Biochemist: An arginine on one of the target's helices lies within reach of both a loop and a helix of our 64-residue minibinder. The target is an Mth938-like domain-containing protein from Hyphomicrobiales.

Target sequence: MLRPGDLTRLGDRAPIASYGGGGFRIGQTRHDGSILILAGGVYAWPSPDIETGCAAIIERIRAREPADFFLLGTGATQIFPTAAVREAFELAGLGIEPMATSSACRTYNILLAEQRHFAAGLIAI

Starting binder: DEDDEFYNVSLTEPQQEAYDVLKQKFKKYDKEKAYIVISKFIDNFGEMSIEEIYEEILERLKER

Structural biologist: That is the target's Arg106. All the structures and binding effects we discuss are computed, not measured.

Biochemist: The binder's Tyr35, in helix 2, lies against the target's Ile110, Leu111, Glu114 and Arg116, and hydrogen-bonds to Glu114. Is Tyr35Leu neutral for binding?

Structural biologist: No, it is predicted to help, and becomes the parent sequence. Leucine keeps those neighbors without the hydrogen bond, while binder Lys31 gains a salt bridge to Glu114. A compact hydrophobic side chain probably fits this patch better.

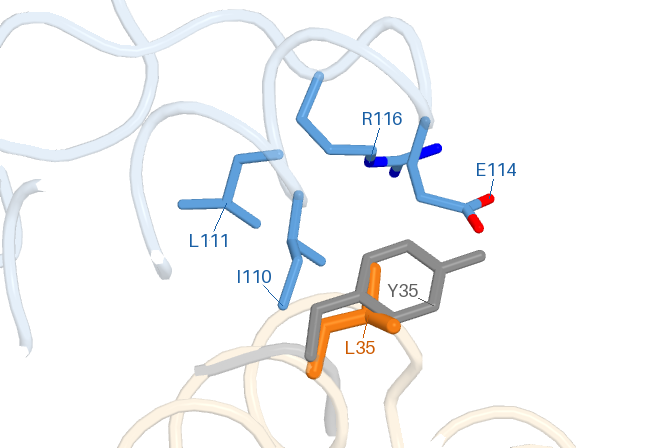
Tyr35Leu, old side chain gray and new orange, with target Ile110, Leu111, Glu114 and Arg116 in blue. Only one of the repeated predictions is pictured each time, with dashes for its possible hydrogen bonds; the text goes by what most predictions agree on, which may be fewer bonds.

Biochemist: Binder Phe6 rests on target Arg30, Asn8 grazes target Ala17 and Ser18, and Ser39 sits against target Thr107. Should I prioritize Phe6Ser/Asn8Glu/Ser39Gly?

Structural biologist: Yes, predicted binding rises, so all three carry forward. The new residues only skim the target. Glycine may let helix 2 sit closer to Thr107, but no single change can take the credit.

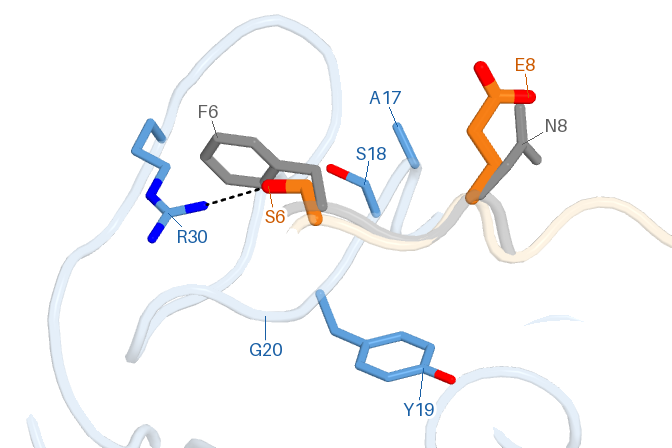
Phe6Ser and Asn8Glu beside target Ala17, Ser18, Tyr19, Gly20 and Arg30.

Biochemist: The binder's loop residue Val9 nestles among target Ile16, Ala17, Ser18, Tyr19, Cys105 and Arg106, pairing backbones with Ala17. Binder Lys23 forms a salt bridge with target Glu114, and Leu35 covers the Ile110 patch. How does Val9Arg/Lys23Leu/Leu35Ala affect affinity?

Structural biologist: It is expected to fall sharply, so the parent stays. The binder shifts, Arg9 leaves the pocket to pair with target Tyr19, the salt bridge goes, and Ala35 keeps only Ile110 from its patch. Weakening several anchors together probably explains it.

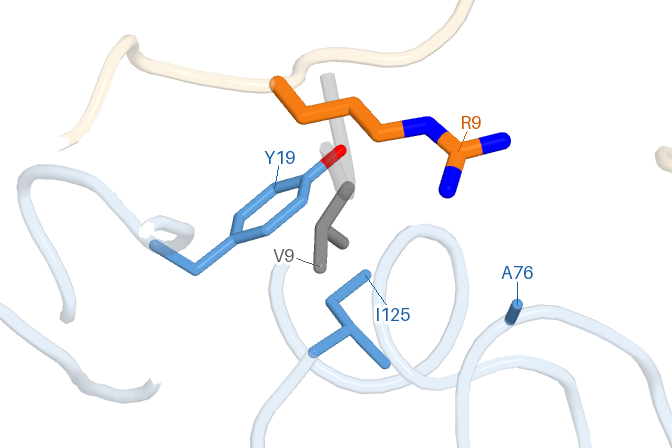
Val9Arg with target Tyr19, Ala76 and Ile125, the old binder laid onto the new pose.

Biochemist: Binder Glu32 touches target Phe69 and pairs with Arg116, close to the target's like-charged Asp68. Is Glu32Asp a downgrade from the parent sequence?

Structural biologist: No, a predicted upgrade, and we keep it. Aspartate has the same partners, so the contacts don't explain the gain. A shorter side chain may hold the salt bridge with less loss of flexibility.

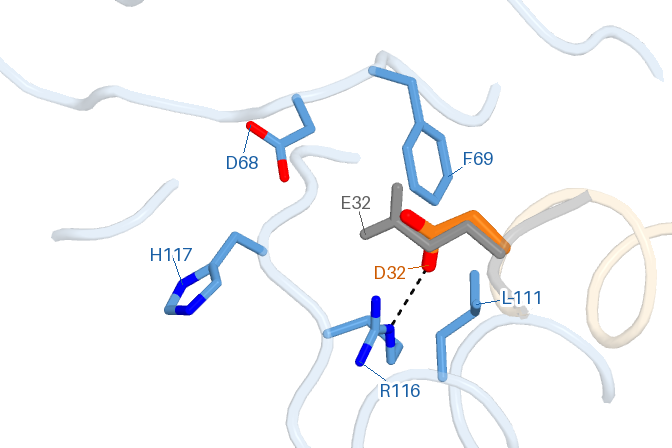
Glu32Asp among target Asp68, Phe69, Leu111 and Arg116.

Biochemist: Back to binder Val9, in its pocket between the target's strand and Cys105. Does Val9Phe leave binding intact?

Structural biologist: No, modelled binding is impaired, and valine stays. Phenylalanine merely brushes target Asn109, and both binder residues 7 and 9 lose their backbone pairing with the strand. The ring appears too large for the pocket.

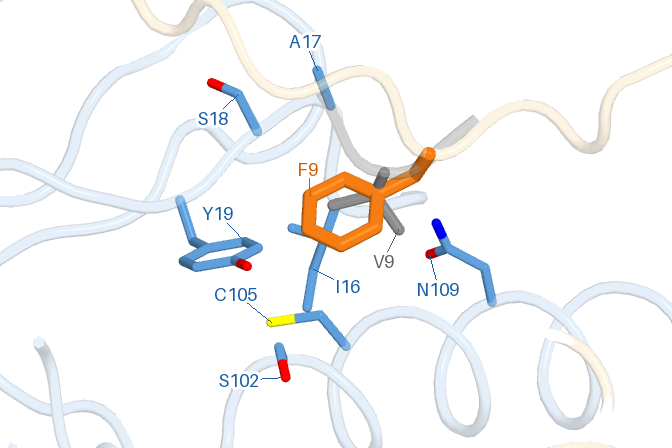
Val9Phe near target Ile16, Ala17, Ser18, Tyr19, Cys105 and Asn109.

Biochemist: Binder Lys31 pairs with target Glu114, Leu35 contacts the patch including target Leu111, and Asp43 pairs with target Arg106. Is Lys31Leu/Leu35Phe/Asp43Phe neutral?

Structural biologist: No, it is predicted to be very detrimental, and we drop it. The replacements still touch the target, but both salt bridges vanish and Phe35 misses Leu111. Hydrophobic contact seems a poor substitute for charge pairing here, though the ring at 35 may contribute.

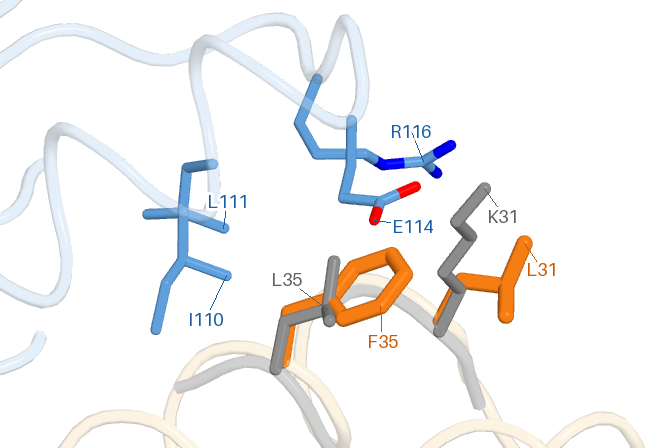
Leu35Phe and Lys31Leu against target Ile110, Leu111, Glu114 and Arg116.

Biochemist: Binder Val9 fills its pocket, Ser10 skims target Ala17 and Arg106, and Asp32 pairs with target Arg116. Is Val9Arg/Ser10Trp/Asp32Glu worth prioritizing?

Structural biologist: No, predicted binding falls steeply, and the parent stands. No reliable arrangement emerges, so I can't describe new contacts. I suspect the long, charged arginine in valine's pocket, although the mutant also adds a bulky tryptophan and undoes the gain at 32.

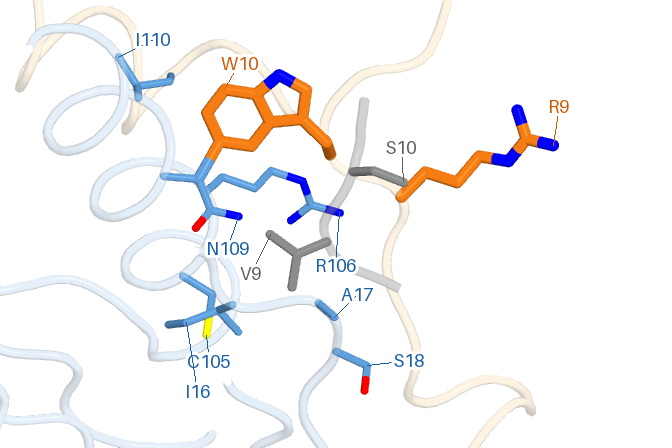
Val9Arg and Ser10Trp with target Ile16, Ala17, Ser18, Cys105 and Arg106.

Biochemist: Binder Glu2 has no lasting contact, Val9 occupies the pocket, Lys23 pairs with target Glu114, and Ile36 lies on target Phe69 and Glu97. What does Glu2Asp/Val9Ile/Lys23Arg/Ile36Val do to affinity?

Structural biologist: It probably lowers it, so we pass. Most contacts survive, though Ile9 lacks valine's backbone hydrogen bond to target Arg106. The pocket may be tight even for isoleucine, but these conservative changes can't be separated.

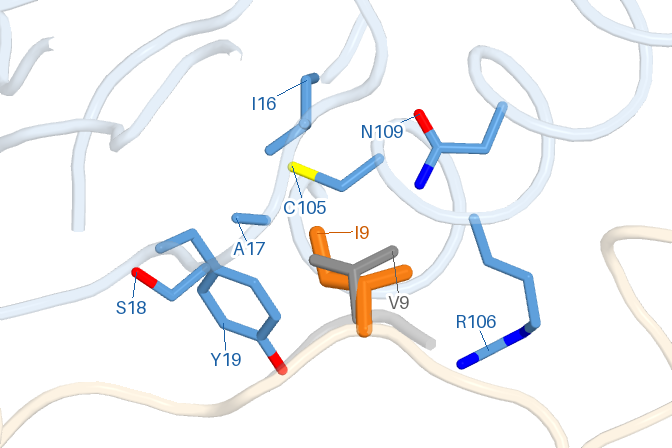
Val9Ile among target Ile16, Ala17, Ser18, Tyr19, Cys105 and Arg106.

Biochemist: Binder Glu5 grazes the target around Gly20, and Lys40 around Pro98. Asp32 holds target Arg116, and Leu35 the Ile110 patch. Would Glu5His/Asp32Leu/Leu35Val/Lys40Leu be a downgrade?

Structural biologist: Yes, a large one in the prediction, and it is set aside. The binder slides, taking Leu32 to target Gly95 and Glu97, and Val35 to Phe69 and Glu97. His5 pairs backbones with target Gly21, while Leu40 finds no steady partner. Asp32 and Leu35 may be what holds helix 2 in register.

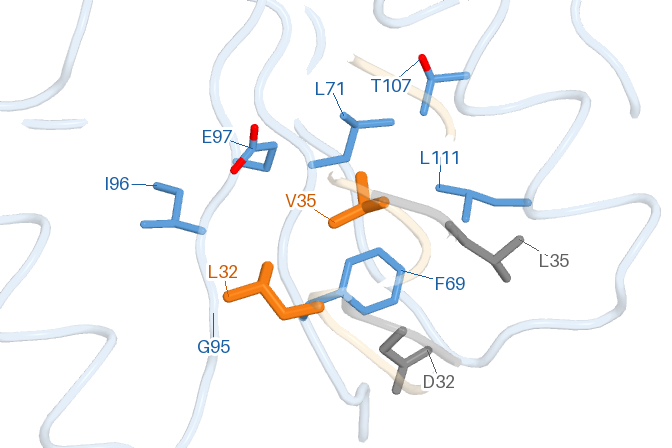
Leu35Val and Asp32Leu with target Phe69, Gly95 and Glu97, the old binder laid onto the new pose.

Biochemist: Binder Glu5 lightly touches target Tyr19, Gly20 and Gly21, and Glu8 does likewise at Ala17, Ser18 and Arg106. Does Glu5Arg/Glu8Gln preserve binding?

Structural biologist: Yes, and computed binding improves, giving us a new parent. Both positions remain peripheral, and binder Tyr19 even loses a hydrogen bond to target Glu114, so the contacts offer no explanation. Reducing the loop's strong negative charge might help.

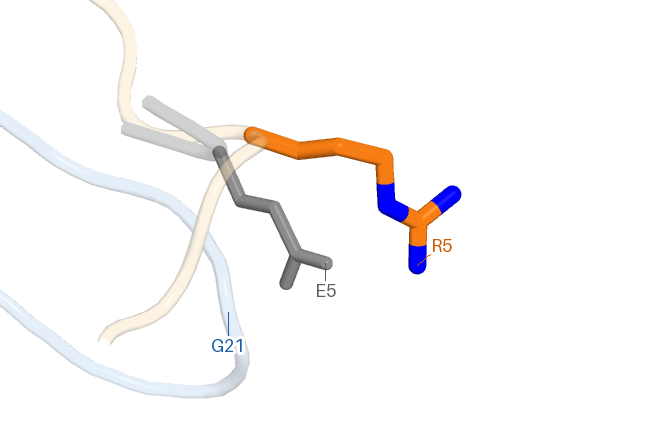
Glu5Arg beside target Gly21.

Biochemist: Binder Asp32 pairs with target Arg116, Leu35 sits by target Ile110 and Leu111, and Lys40 now rests on target Met99. Is Asp32Ser/Leu35Glu/Lys40Tyr neutral?

Structural biologist: No, it is predicted to be much worse, and the parent is unchanged. The binder has no dependable placement. Plausibly, serine gives up the salt bridge while glutamate puts a charge on a hydrophobic patch, next to the target's own Glu114.

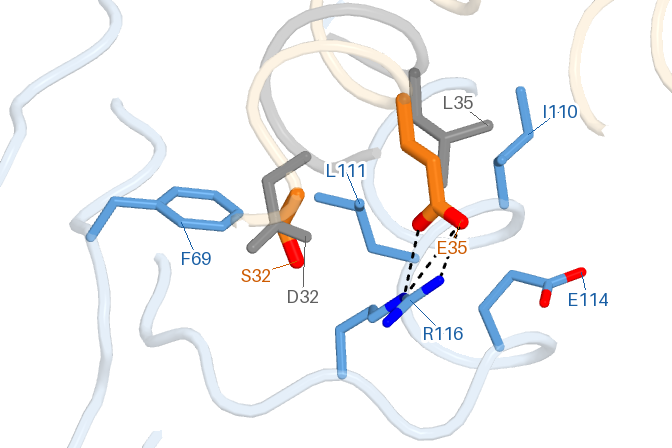
Leu35Glu and Asp32Ser with target Phe69, Ile110, Leu111, Glu114 and Arg116.

Biochemist: Binder Asp3 and Val37 make no steady target contact, and Lys40 leans on target Met99. Should Asp3Asn/Val37Ala/Lys40Ile be a priority?

Structural biologist: Yes, binding is expected to rise, and we adopt it. Ile40 stays on Met99, and binder Arg60 replaces Arg64 as the partner of target Glu97. Isoleucine may suit the nonpolar methionine, but it isn't tested alone, and leucine and tyrosine there belong to mutants that fare badly.

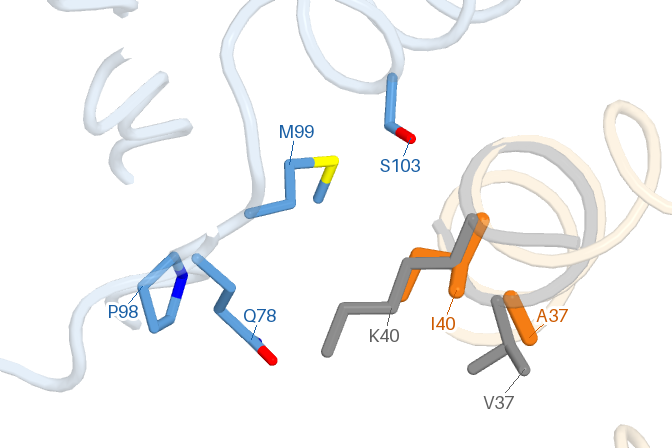
Lys40Ile and Val37Ala with target Gln78, Pro98, Met99 and Ser103.

Biochemist: Binder Leu11 and Ile42 both press against target Arg106. How does Leu11Met/Ile42Asn alter affinity?

Structural biologist: It probably drops a great deal, so we keep the parent. Met11 moves to target Ile110, Asn42 hydrogen-bonds to target Thr107, and binder Asp43 stops packing against Arg106. I infer that this arginine's long hydrocarbon stem benefits from nonpolar neighbors.

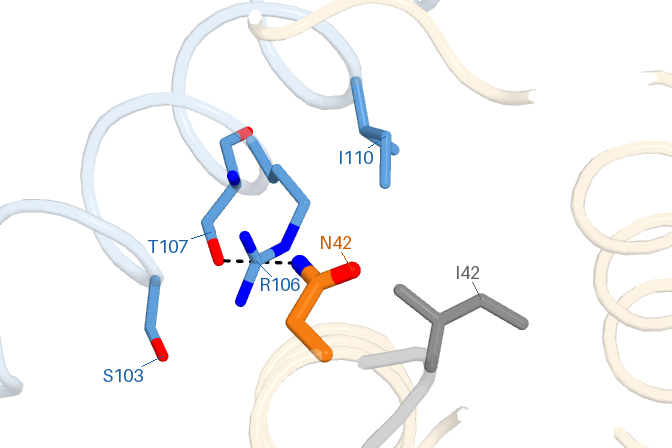
Ile42Asn with target Ser103, Arg106, Thr107 and Ile110.

Biochemist: Binder Ser6 skims the target's strand, and Tyr7 meets target Tyr19 through both packing and a backbone hydrogen bond. The binder's own Tyr19, in helix 1, lies on target Ile110. Is Ser6Asp/Tyr7Gly/Tyr19Lys a step down?

Structural biologist: No, essentially a lateral move in the prediction, and the parent stays. Asp6 remains marginal, Gly7 keeps the backbone bond, Lys19 still reaches Ile110, and binder Gln8 gains a backbone hydrogen bond to target Arg106. Neither ring appears essential.

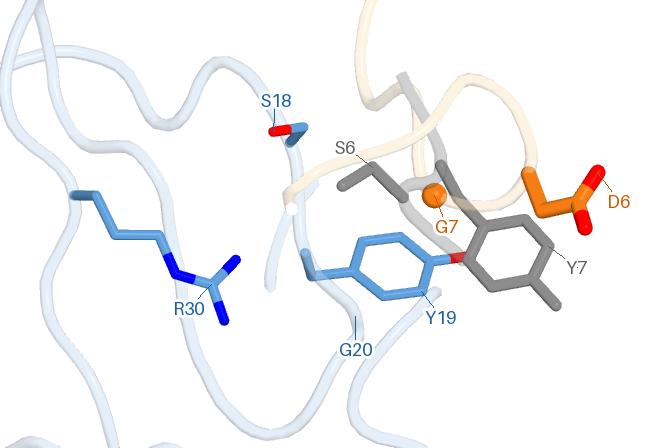
Tyr7Gly and Ser6Asp beside target Ser18, Tyr19, Gly20 and Arg30.

Biochemist: Binder Asp4 and Gly46 have no lasting contacts, Tyr7 lies along target Tyr19, and binder Tyr19 covers target Ile110. Does binding survive Asp4Gly/Tyr7Gly/Tyr19Leu/Gly46Pro?

Structural biologist: Yes, it is predicted to improve, making this the parent. Gly7 retains the backbone pairing, Leu19 sits on Ile110, Gly4 brushes the target, and Pro46 makes no steady contact. Binder Gln8 again bonds to target Arg106, and Arg64 regains target Glu97. Leucine is a natural partner for isoleucine, though the credit can't be divided.

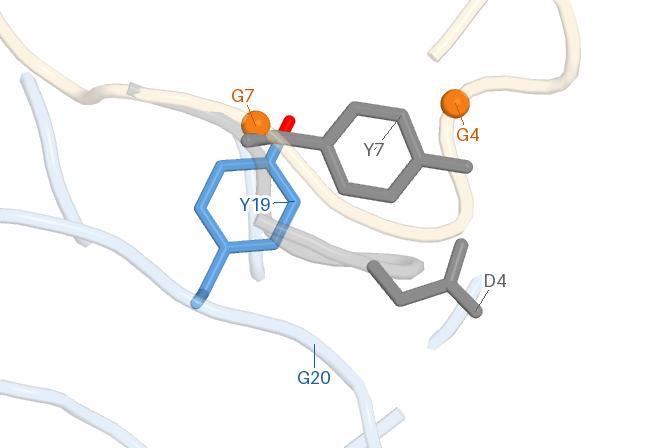
Tyr7Gly and Asp4Gly near target Tyr19 and Gly20.

Biochemist: Binder Arg5 now rests on target Ile125, Leu19 on target Ile110, and Gly39 just clears target Ser103, Thr107 and Ile110. Is Arg5Ile/Leu19Asn/Gly39Val neutral?

Structural biologist: No, computed binding is far weaker, and we discard it. Ile5 loses touch and Asn19 hardly reaches Ile110. Val39 presses on target Arg106, Thr107 and Ile110, while binder Leu35 loses Ile110, Ile40 loses Met99, and Val9 loses its backbone pairing with Ala17. The added bulk may wedge helix 2 away.

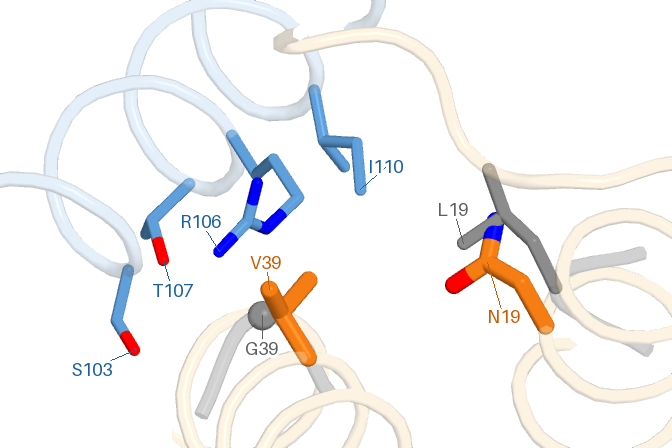
Gly39Val and Leu19Asn with target Ser103, Arg106, Thr107 and Ile110.

Biochemist: Which design comes out best overall?

Structural biologist: The parent sequence carrying Asp4Gly/Tyr7Gly/Tyr19Leu/Gly46Pro. It is predicted to bind far better than the start, with a confidently modelled interface.

Final binder: DENGRSGQVSLTEPQQEALDVLKQKFKKYDKDKALIAIGIFIDNFPEMSIEEIYEEILERLKER

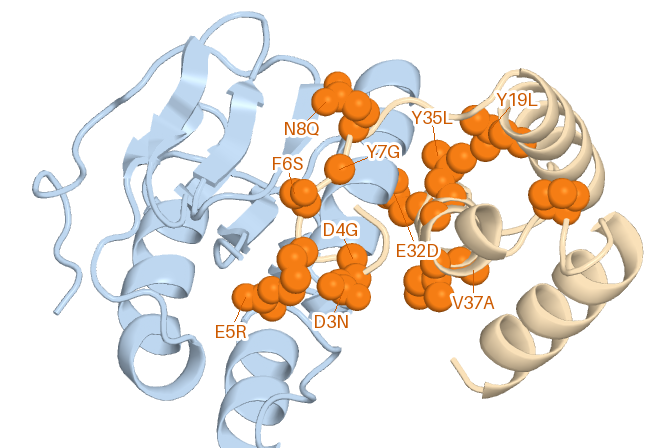
The final complex, target pale blue and binder pale orange, with side chains that differ from the start as orange spheres.

Biochemist: So what does this target want from a binder?

Structural biologist: The predictions favor a loop that pairs backbones with the target's strand at Ala17 and Tyr19, with binder Val9 in the adjoining pocket and no need for a ring at 7. They favor leucine at binder 35 and a nonpolar residue such as leucine at 19, both against target Ile110, with isoleucines at 36 and 40 over target Phe69 and Met99, and very little side chain at 39.

Around target Arg106, they favor keeping binder Leu11, Ile42 and Asp43. Binder Asp32 pairs with target Arg116, Lys23 and Lys31 with Glu114, and Arg60 and Arg64 with Glu97. They argue against larger residues at 9 or 39, replacing Leu35, and trading the salt bridges at 31, 32 and 43 for hydrophobic contact. The preferences at 9, 32 and 35 have support from single changes, while the rest are inferred from combined changes and modelled contacts.